# Mutating a minibinder against a PemK family protein

The target was a PemK family protein from *Candidatus* Wolfebacteria.

Target sequence: MKKGDIVLVSFPFTDFDNSKLRPAVVLISENNYGDVCLCFITSKIINGKDSIIINKNDNNFQKTGLKVDSTIRVGKIATLEKKIIVGKIGSISITHMKVLNKILREIFYL

Starting binder sequence: QEAALVFSVEEIGGVRVRWAELSEEGSEAAPEFRAIVRRFRETGDRERLARELAALFRRHGIDSPEDPKALPLDLILKLLAEAQ

Computed backbone of the complex, before any changes:
């Protein structure tokens, strides 16, 4: 698991009958405490400076493992325990990785 | 209205999630964050940067039980290294 991987996150006990798998892009996959840093992906289309829209017509969409047009919410960064990641479904493109890095630098005033 | 970085902690399904989020409502952390980065650009002192950012996160309610090195500090340090 590395930066740019798209993974599914499963929060336990949020709804025993309907645990929702949430796709997310990995930003940092290693620390001393078994935490990962990621930003979630939504099927809502959000057009903003801190978002990346992934269109299903993009050349590399199939590599993402996503099924519909989606938005990476780069402006909402989560740090959480690695053990709730159930698996990798794909990765973002090189083009989206460059945009991701640009947005991350802007978020942190770099 | 100035966008600002906001830090919070949420429990979802028994899992602690530490958030770093852009907000239109603004955060008092943003001016201090910019000052820390400005000092880093002037000094190149990465240890000071890490220490000051960890303290900033802590002051704004980012809970780390034992370690001020909680993410996203690792992400920030990696991005700062790439930006030189």
């Amino acid at each position: 698991m590395k930066k740019g991987d798209i993974v599914l996150v499963s929060f336990p006990f949020t709804d025993f009958d309907n645990s929702k798998l949430r796709p997310a892009v990995v930003l940092i996959s290693e620390n001393n405490y078994g935490d990962v840093c990621l930003c979630f992906i939504t099927s809502k289309i959000i057009n903003g400076k801190d978002s990346i829209i992934i269109n299903k017509n993009d050349n590399n969409f199939q590599k993402t493992g996503l099924k519909v047009d989606s938005t990476i919410r780069v402006g909402k960064i989560a740090t959480l325990e690695k053990k709730i990641i159930v698996g990798k479904i794909g990765s973002i493109s090189i083009t989206h990785m460059k945009v991701l890095n640009k947005i991350l630098r802007e978020i942190f005033y770099l | 209205q100035e966008a600002a970085l906001v830090f919070s902690v949420e429990e979802i399904g028994g899992v602690r999630v530490r958030w770093a989020e852009l907000s239109e409502e603004g955060s008092e952390a943003a001016p201090e964050f910019r000052a820390i980065v400005r000092r880093f650009r002037e000094t190149g002192d990465r240890e000071r940067l890490a220490r000051e950012l960890a303290a900033l996160f802590r002051r704004h309610g980012i809970d780390s039980p034992e370690d001020p090195k909680a993410l996203p500090l690792d992400l920030i340090l990696k991005l700062l290294a790439e930006a030189q």

Every structure and every change in binding described here came from prediction, not measurement.

## The binder's strands and loop position 67

The first variant, W19R, was checked in silico and looked like a downgrade. Trp19, on the binder's second strand, had rested against target Phe40, Lys76, Ile77 and Ala78, whereas arginine gave no reliable model of the complex. A positive charge probably suited neither this largely nonpolar patch nor its lysine. The starting design remained the running best.

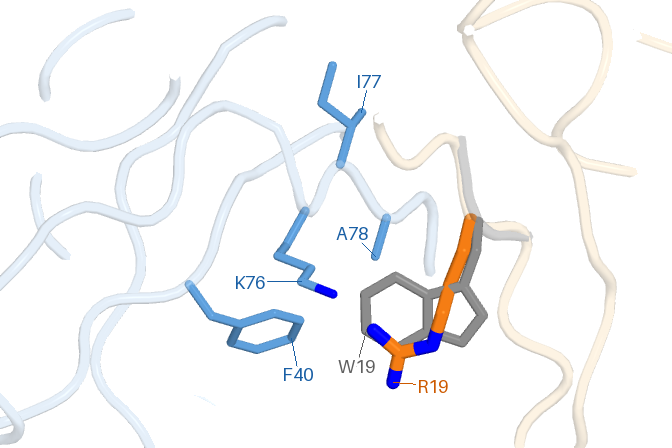
W19R beside target Phe40, Lys76, Ile77 and Ala78, with the old side chain gray, the new one orange and target residues blue. Each close-up shows one of several predicted models, with close polar atoms joined by dashes; the text follows the consensus of the predictions, so the two can differ.

In the D67Q variant, the binder's predicted hold on the target was stronger. Asp67, in a binder loop, had touched and hydrogen-bonded to target Tyr33, yet glutamine found no lasting partner. Elsewhere, binder Leu5 reached target Ile107 and binder Ile76 reached target Leu110, so the benefit may have come from resettled nonpolar packing. D67Q was carried forward.

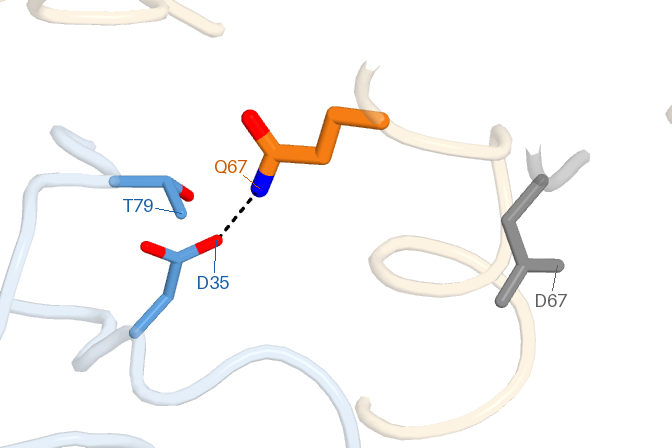
D67Q near target Asp35 and Thr79, with the old binder superimposed on the new pose.

For this binder, V15R was predicted to hinder binding. Val15, on strand 2, had nestled among target Phe11, Pro12 and Ile84. Arginine kept the Ile84 contact and formed a salt bridge with target Glu81, but left the two rings. The charge pair apparently did not repay the lost packing, and valine stayed.

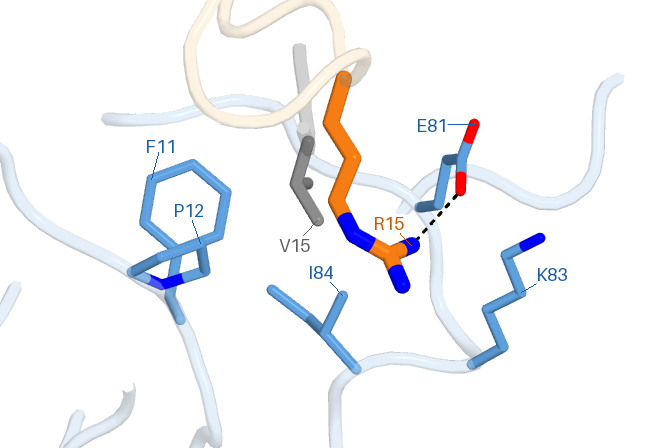
V15R with target Phe11, Pro12, Glu81 and Ile84.

The V17Y variant was computed to associate far less readily than the running best. Binder Val17 had fitted between target Phe11, Ala78 and Leu80, and with tyrosine the binder could not be placed confidently. The site was probably too tight for a large ring with a polar tip. The mutation was dropped.

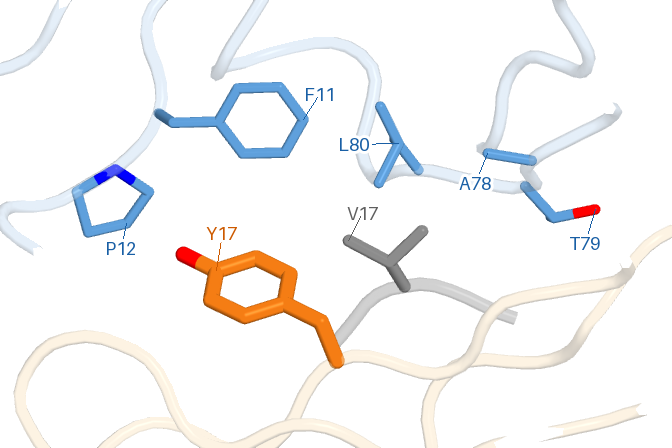
V17Y with target Phe11, Ala78 and Leu80.

As for W19S, the binder ended up with far worse predicted binding. No dependable complex emerged, and serine was presumably too small and polar to cover the surface around target Phe40 and Ala78. Together with the arginine result, this suggested that position 19 needed a nonpolar side chain. Serine was rejected.

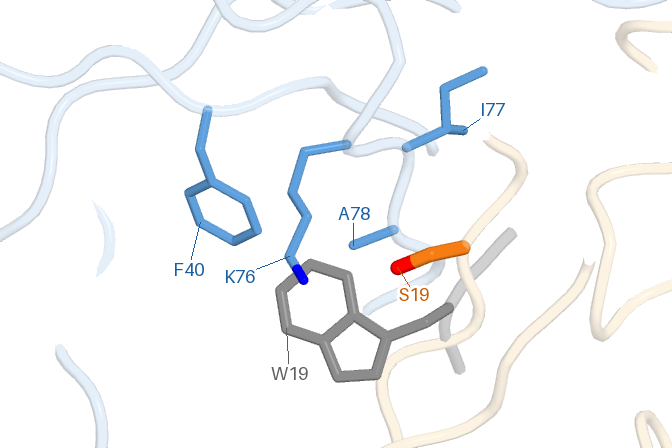
W19S with target Phe40, Lys76, Ile77 and Ala78.

Checked computationally, I12W looked like a step down. Ile12, on binder strand 1, had leaned on target Phe11, while tryptophan met target Phe13 instead. Binder Val17 also lost touch with target Phe11 and Leu80, suggesting that the bulky ring disturbed the neighbouring strand's fit. Isoleucine was retained.

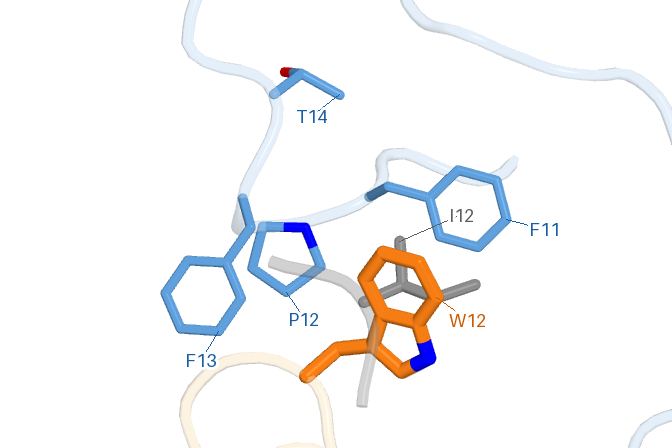
I12W with target Phe11, Pro12, Phe13 and Thr14.

## Helix 3, the loops and the strand edge

In the variant combining A3R, W19I, L71M and L75I, the modelled hold on the target was stronger. Binder Ala3 had made a backbone hydrogen bond to target Tyr109; arginine instead paired with target Asp50, despite the like charge of target Lys49 nearby. Binder Ile19 kept a nonpolar surface against target Lys76 and Ala78, indicating that an aromatic ring was not essential.

At binder position 71, methionine lay on target Ile77, where leucine had touched target Cys37 and Thr79. At position 75 in helix 3, isoleucine kept target Ile28 but exchanged Phe108 for Asn31 and Cys37. Binder Glu10, Pro72 and Asp74 also gained, respectively, a salt bridge to target Lys76, packing against Thr79 and a hydrogen bond to Asn31. No single mutation could be credited, and all four were carried forward.

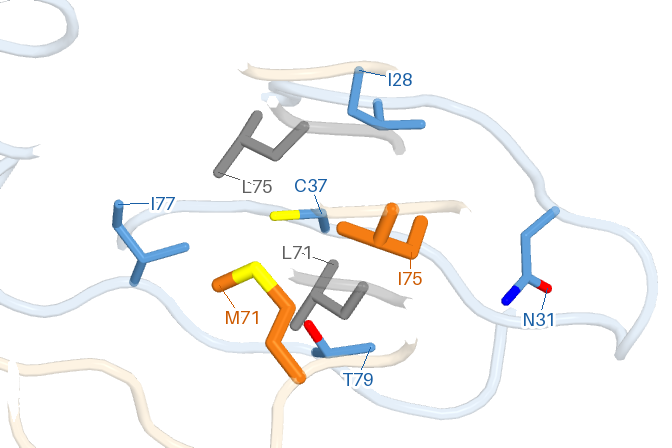
L75I and L71M with target Ile28, Asn31, Cys37, Ile77 and Thr79, the old binder overlaid on the new pose.

For this binder, K78Q was expected to hinder binding greatly. Lys78, on helix 3, had lain against target Ile28, whereas glutamine hydrogen-bonded to the backbone of target Leu27. The bond from binder Asp74 to target Asn31 disappeared, as did the contact of binder Pro72 with target Thr79. Lysine's long, charged side chain may have helped seat the helix, and it was kept.

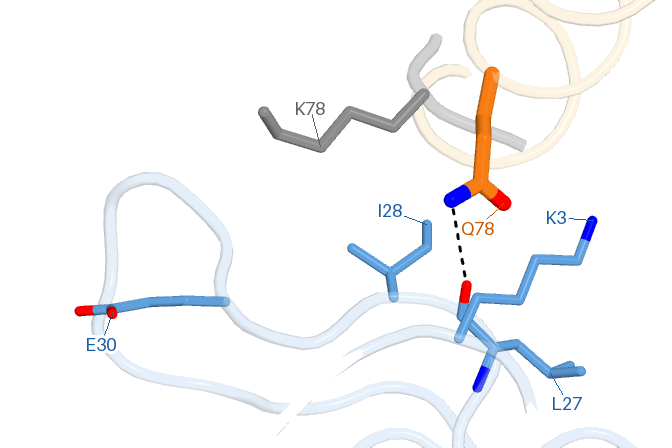
K78Q with target Lys3, Leu27, Ile28 and Glu30.

The variant carrying E10V, V17H, D74P and L79A was predicted to associate far less readily than the running best. It yielded no trustworthy pose and was discarded. The mutations removed the binder's acidic partners for target Lys76 and Asn31, put a polar ring into the site beside target Phe11, and shortened a leucine that had covered target Leu27, Ile28, Cys37 and Phe108. Any of these could have contributed.

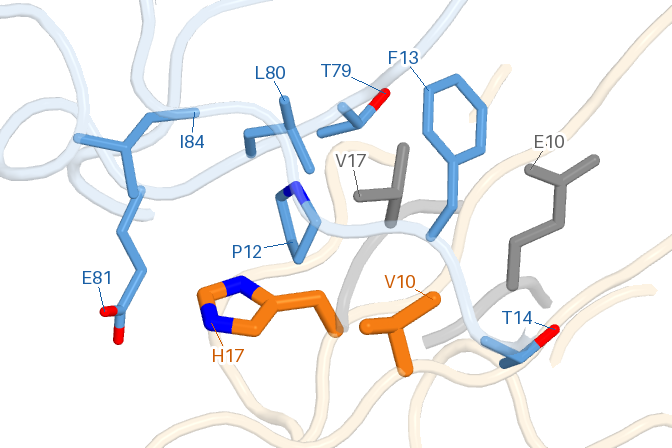
V17H and E10V with target Pro12, Phe13, Thr79 and Leu80.

As for P72F, the binder ended up binding far worse in the model. Pro72, in the loop before helix 3, had sat against target Thr79, but phenylalanine went to target Phe108. Binder Ile19 lost target Ala78, and binder Leu22 lost target Ile107. Proline restricts the backbone and may have held the loop in a useful shape. It stayed in place.

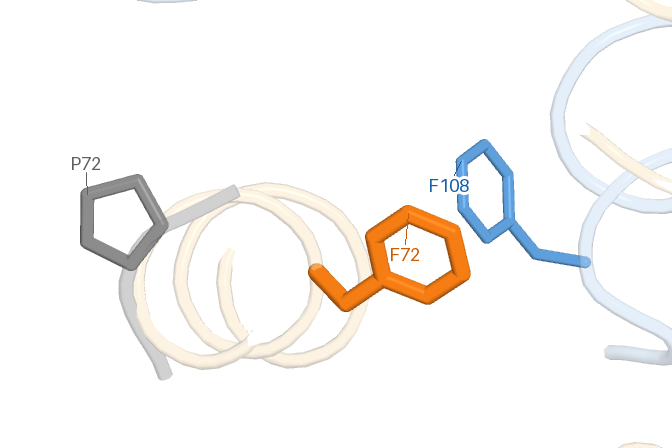
P72F with target Phe108, the old binder superimposed on the new pose.

A83E, checked in silico, looked like a large downgrade. Binder Ala83 had touched target Arg105 and hydrogen-bonded to it through the backbone. Glutamate only grazed that arginine despite its complementary charge, while binder Asp74 and Ile75 lost their packing against target Asn31. A small residue perhaps let helix 3 lie closer, and alanine was retained.

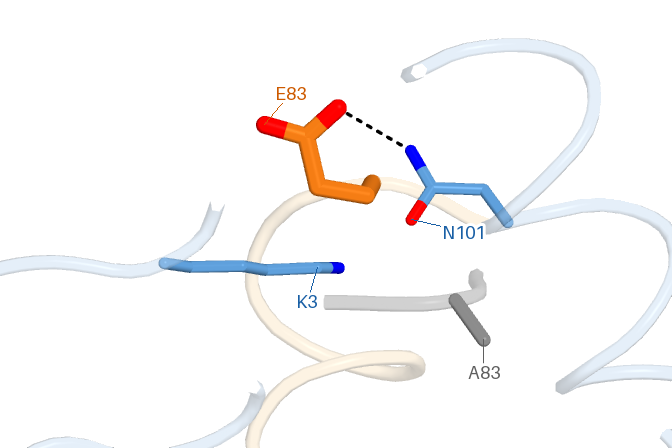
A83E with target Lys3 and Asn101, the old binder overlaid on the new pose.

In the E21Y variant, the computed hold on the target was far weaker. Glu21, on binder strand 2, had lain alongside target Lys76, and tyrosine left the binding arrangement uncertain. Either the loss of negative charge near the lysine or the ring's bulk could have been responsible. The variant was set aside.

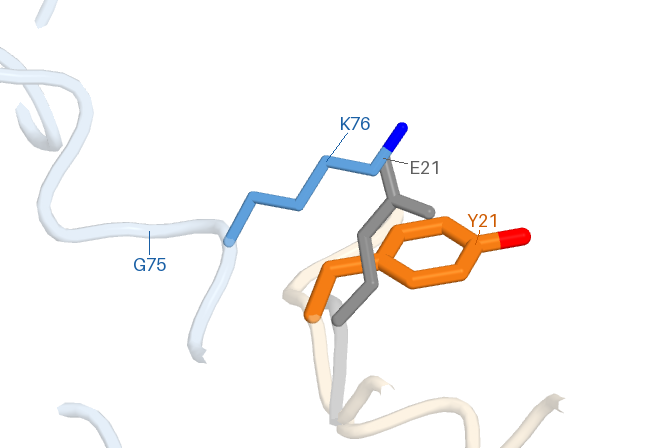
E21Y with target Gly75 and Lys76.

For this binder, R18Y was predicted to hinder binding severely. Both residues made the same main-chain hydrogen bond with target Thr79. With tyrosine, however, binder Glu10 lost its salt bridge to target Lys76 and binder Val17 parted from target Leu80. The cost therefore seemed indirect, arising in how the strands were seated. Arginine stayed.

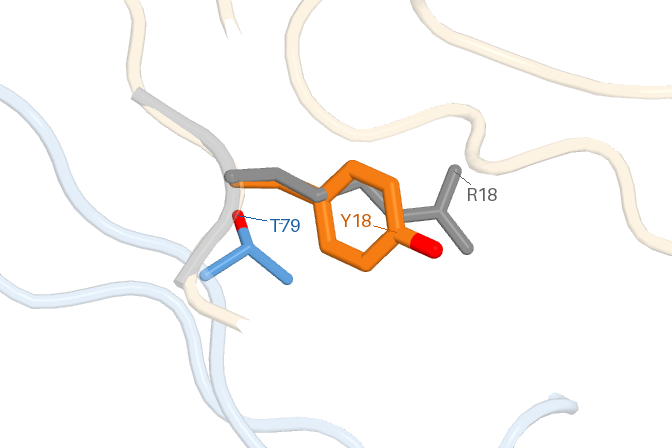
R18Y with target Thr79.

## The binder's helices and connecting loops

The I62L variant was predicted to associate far more readily than the running best. Neither residue at this loop position made a persistent contact with the target, so direct contacts did not explain the gain. Elsewhere, binder Val15 met target Glu81, binder Ile76 regained target Phe108, and binder Lys78 hydrogen-bonded to the backbone of target Glu30. Binder Leu22 lost its backbone bond with target Gly75, and binder Ala83 its packing against target Arg105. Leucine may have adjusted the binder's internal packing. I62L was carried forward.

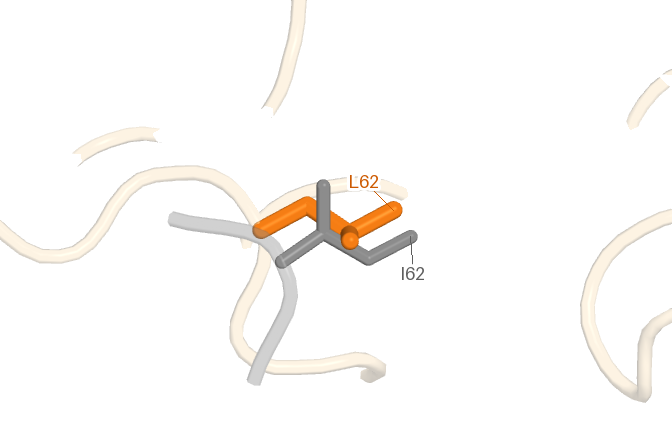
I62L, with no target residue near enough to be drawn.

As for R3F, E21K, R34N and M71L together, the binder ended up with far worse predicted binding. No credible complex was obtained. The original binder residues had engaged target Asp50, Lys76, Tyr109 and Ile77, respectively. Phenylalanine could not keep the salt bridge to Asp50, and lysine would have brought a like charge toward Lys76, but the effects could not be separated. None of the four was kept.

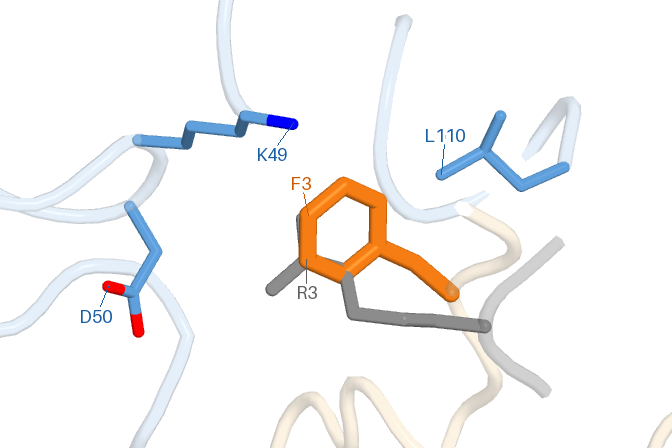
R3F with target Lys49, Asp50 and Leu110.

K78Q was checked in silico on the binder now carrying Leu62, and looked like a large downgrade. Glutamine preserved the contact with target Ile28 but lacked lysine's hydrogen bond to the backbone of target Glu30. That bond had been absent when K78Q was first tried, so lysine's charge or reach was a likelier common explanation. Lysine again stayed.

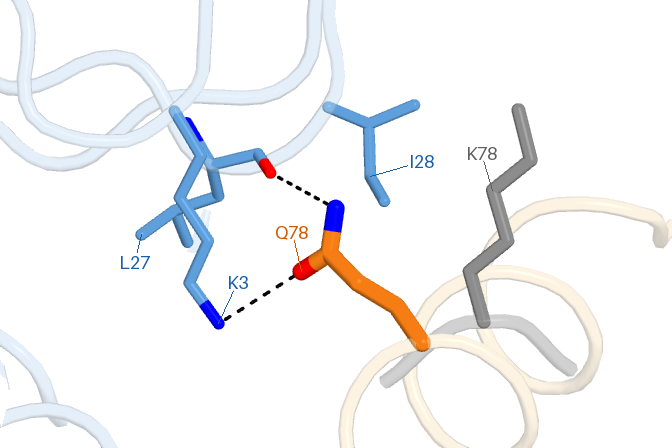
K78Q with target Lys3, Leu27 and Ile28, the old binder superimposed on the new pose.

In the A83E variant of this same running best, the predicted hold was far weaker. This time glutamate formed a salt bridge with target Arg105, replacing alanine's backbone hydrogen bond. However, binder Val17 lost target Phe11 and, as in the earlier A83E variant, binder Pro72 lost target Thr79. Accommodating glutamate apparently cost packing elsewhere, and it was rejected.

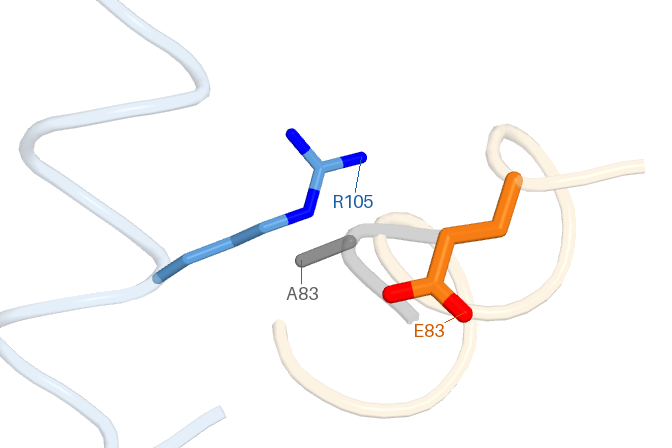
A83E with target Arg105, the old binder overlaid on the new pose.

For this binder, E24D was computed to be roughly binding-neutral. Neither acid at this loop position engaged the target consistently, so shortening the side chain while preserving its charge probably altered little. The running best was unchanged.

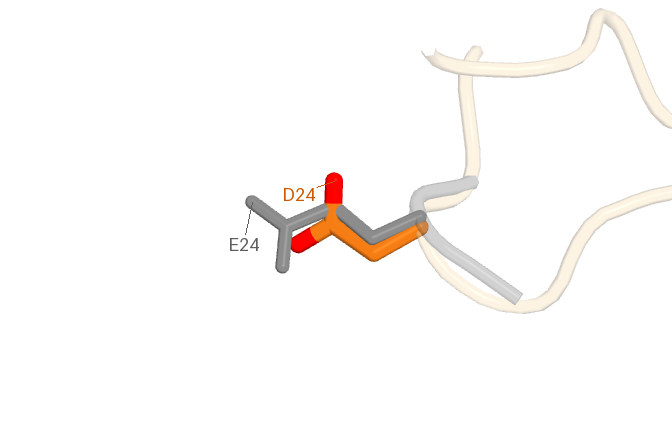
E24D, with no target residue close enough to show.

The R58A variant was predicted to associate about as readily as the running best. Arg58, on binder helix 2, had no regular partner on the target, and neither did alanine. Its charge appeared dispensable for binding, but the mutation was not adopted.

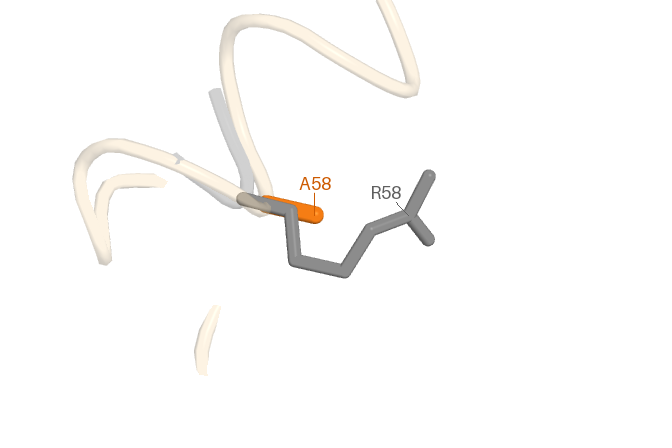
R58A, with no target residue within drawing range.

## The whole interface

The overall best design carried A3R, W19I, I62L, D67Q, L71M and L75I. It was predicted to bind far better than the starting design, with a confidently modelled interface.

Final binder sequence: QERALVFSVEEIGGVRVRIAELSEEGSEAAPEFRAIVRRFRETGDRERLARELAALFRRHGLDSPEQPKAMPLDIILKLLAEAQ

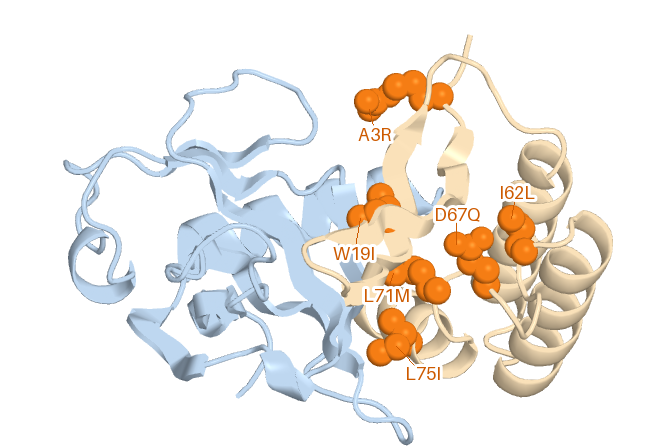
The final complex, with the target pale blue, the binder pale orange and side chains that differ from the start shown as orange spheres.

The predictions favored a binder strand paired through the backbones of Arg18 and Ala20 with target Thr79 and Ile77. Around it, they favored compact nonpolar residues at binder positions 12, 15 and 17 against target Phe11, a nonpolar residue at 19, and glutamates at 10 and 21 near target Lys76.

A second nonpolar surface, including binder Phe33, Val37, Ile75, Ile76, Leu79 and Leu80, covered target Ile28 and the stretch from Phe108 to Leu110, although these positions were not tested singly. In and near helix 3, the predictions preferred proline at 72, lysine at 78 and a small alanine at 83. They also favored binder Leu62 and Gln67, which made no lasting target contact.

The models disfavored bulky aromatic replacements at binder positions 12, 17, 18, 21 and 72, a charged or small polar residue at 19, and new salt bridges at 15 or 83 that came at the expense of existing packing.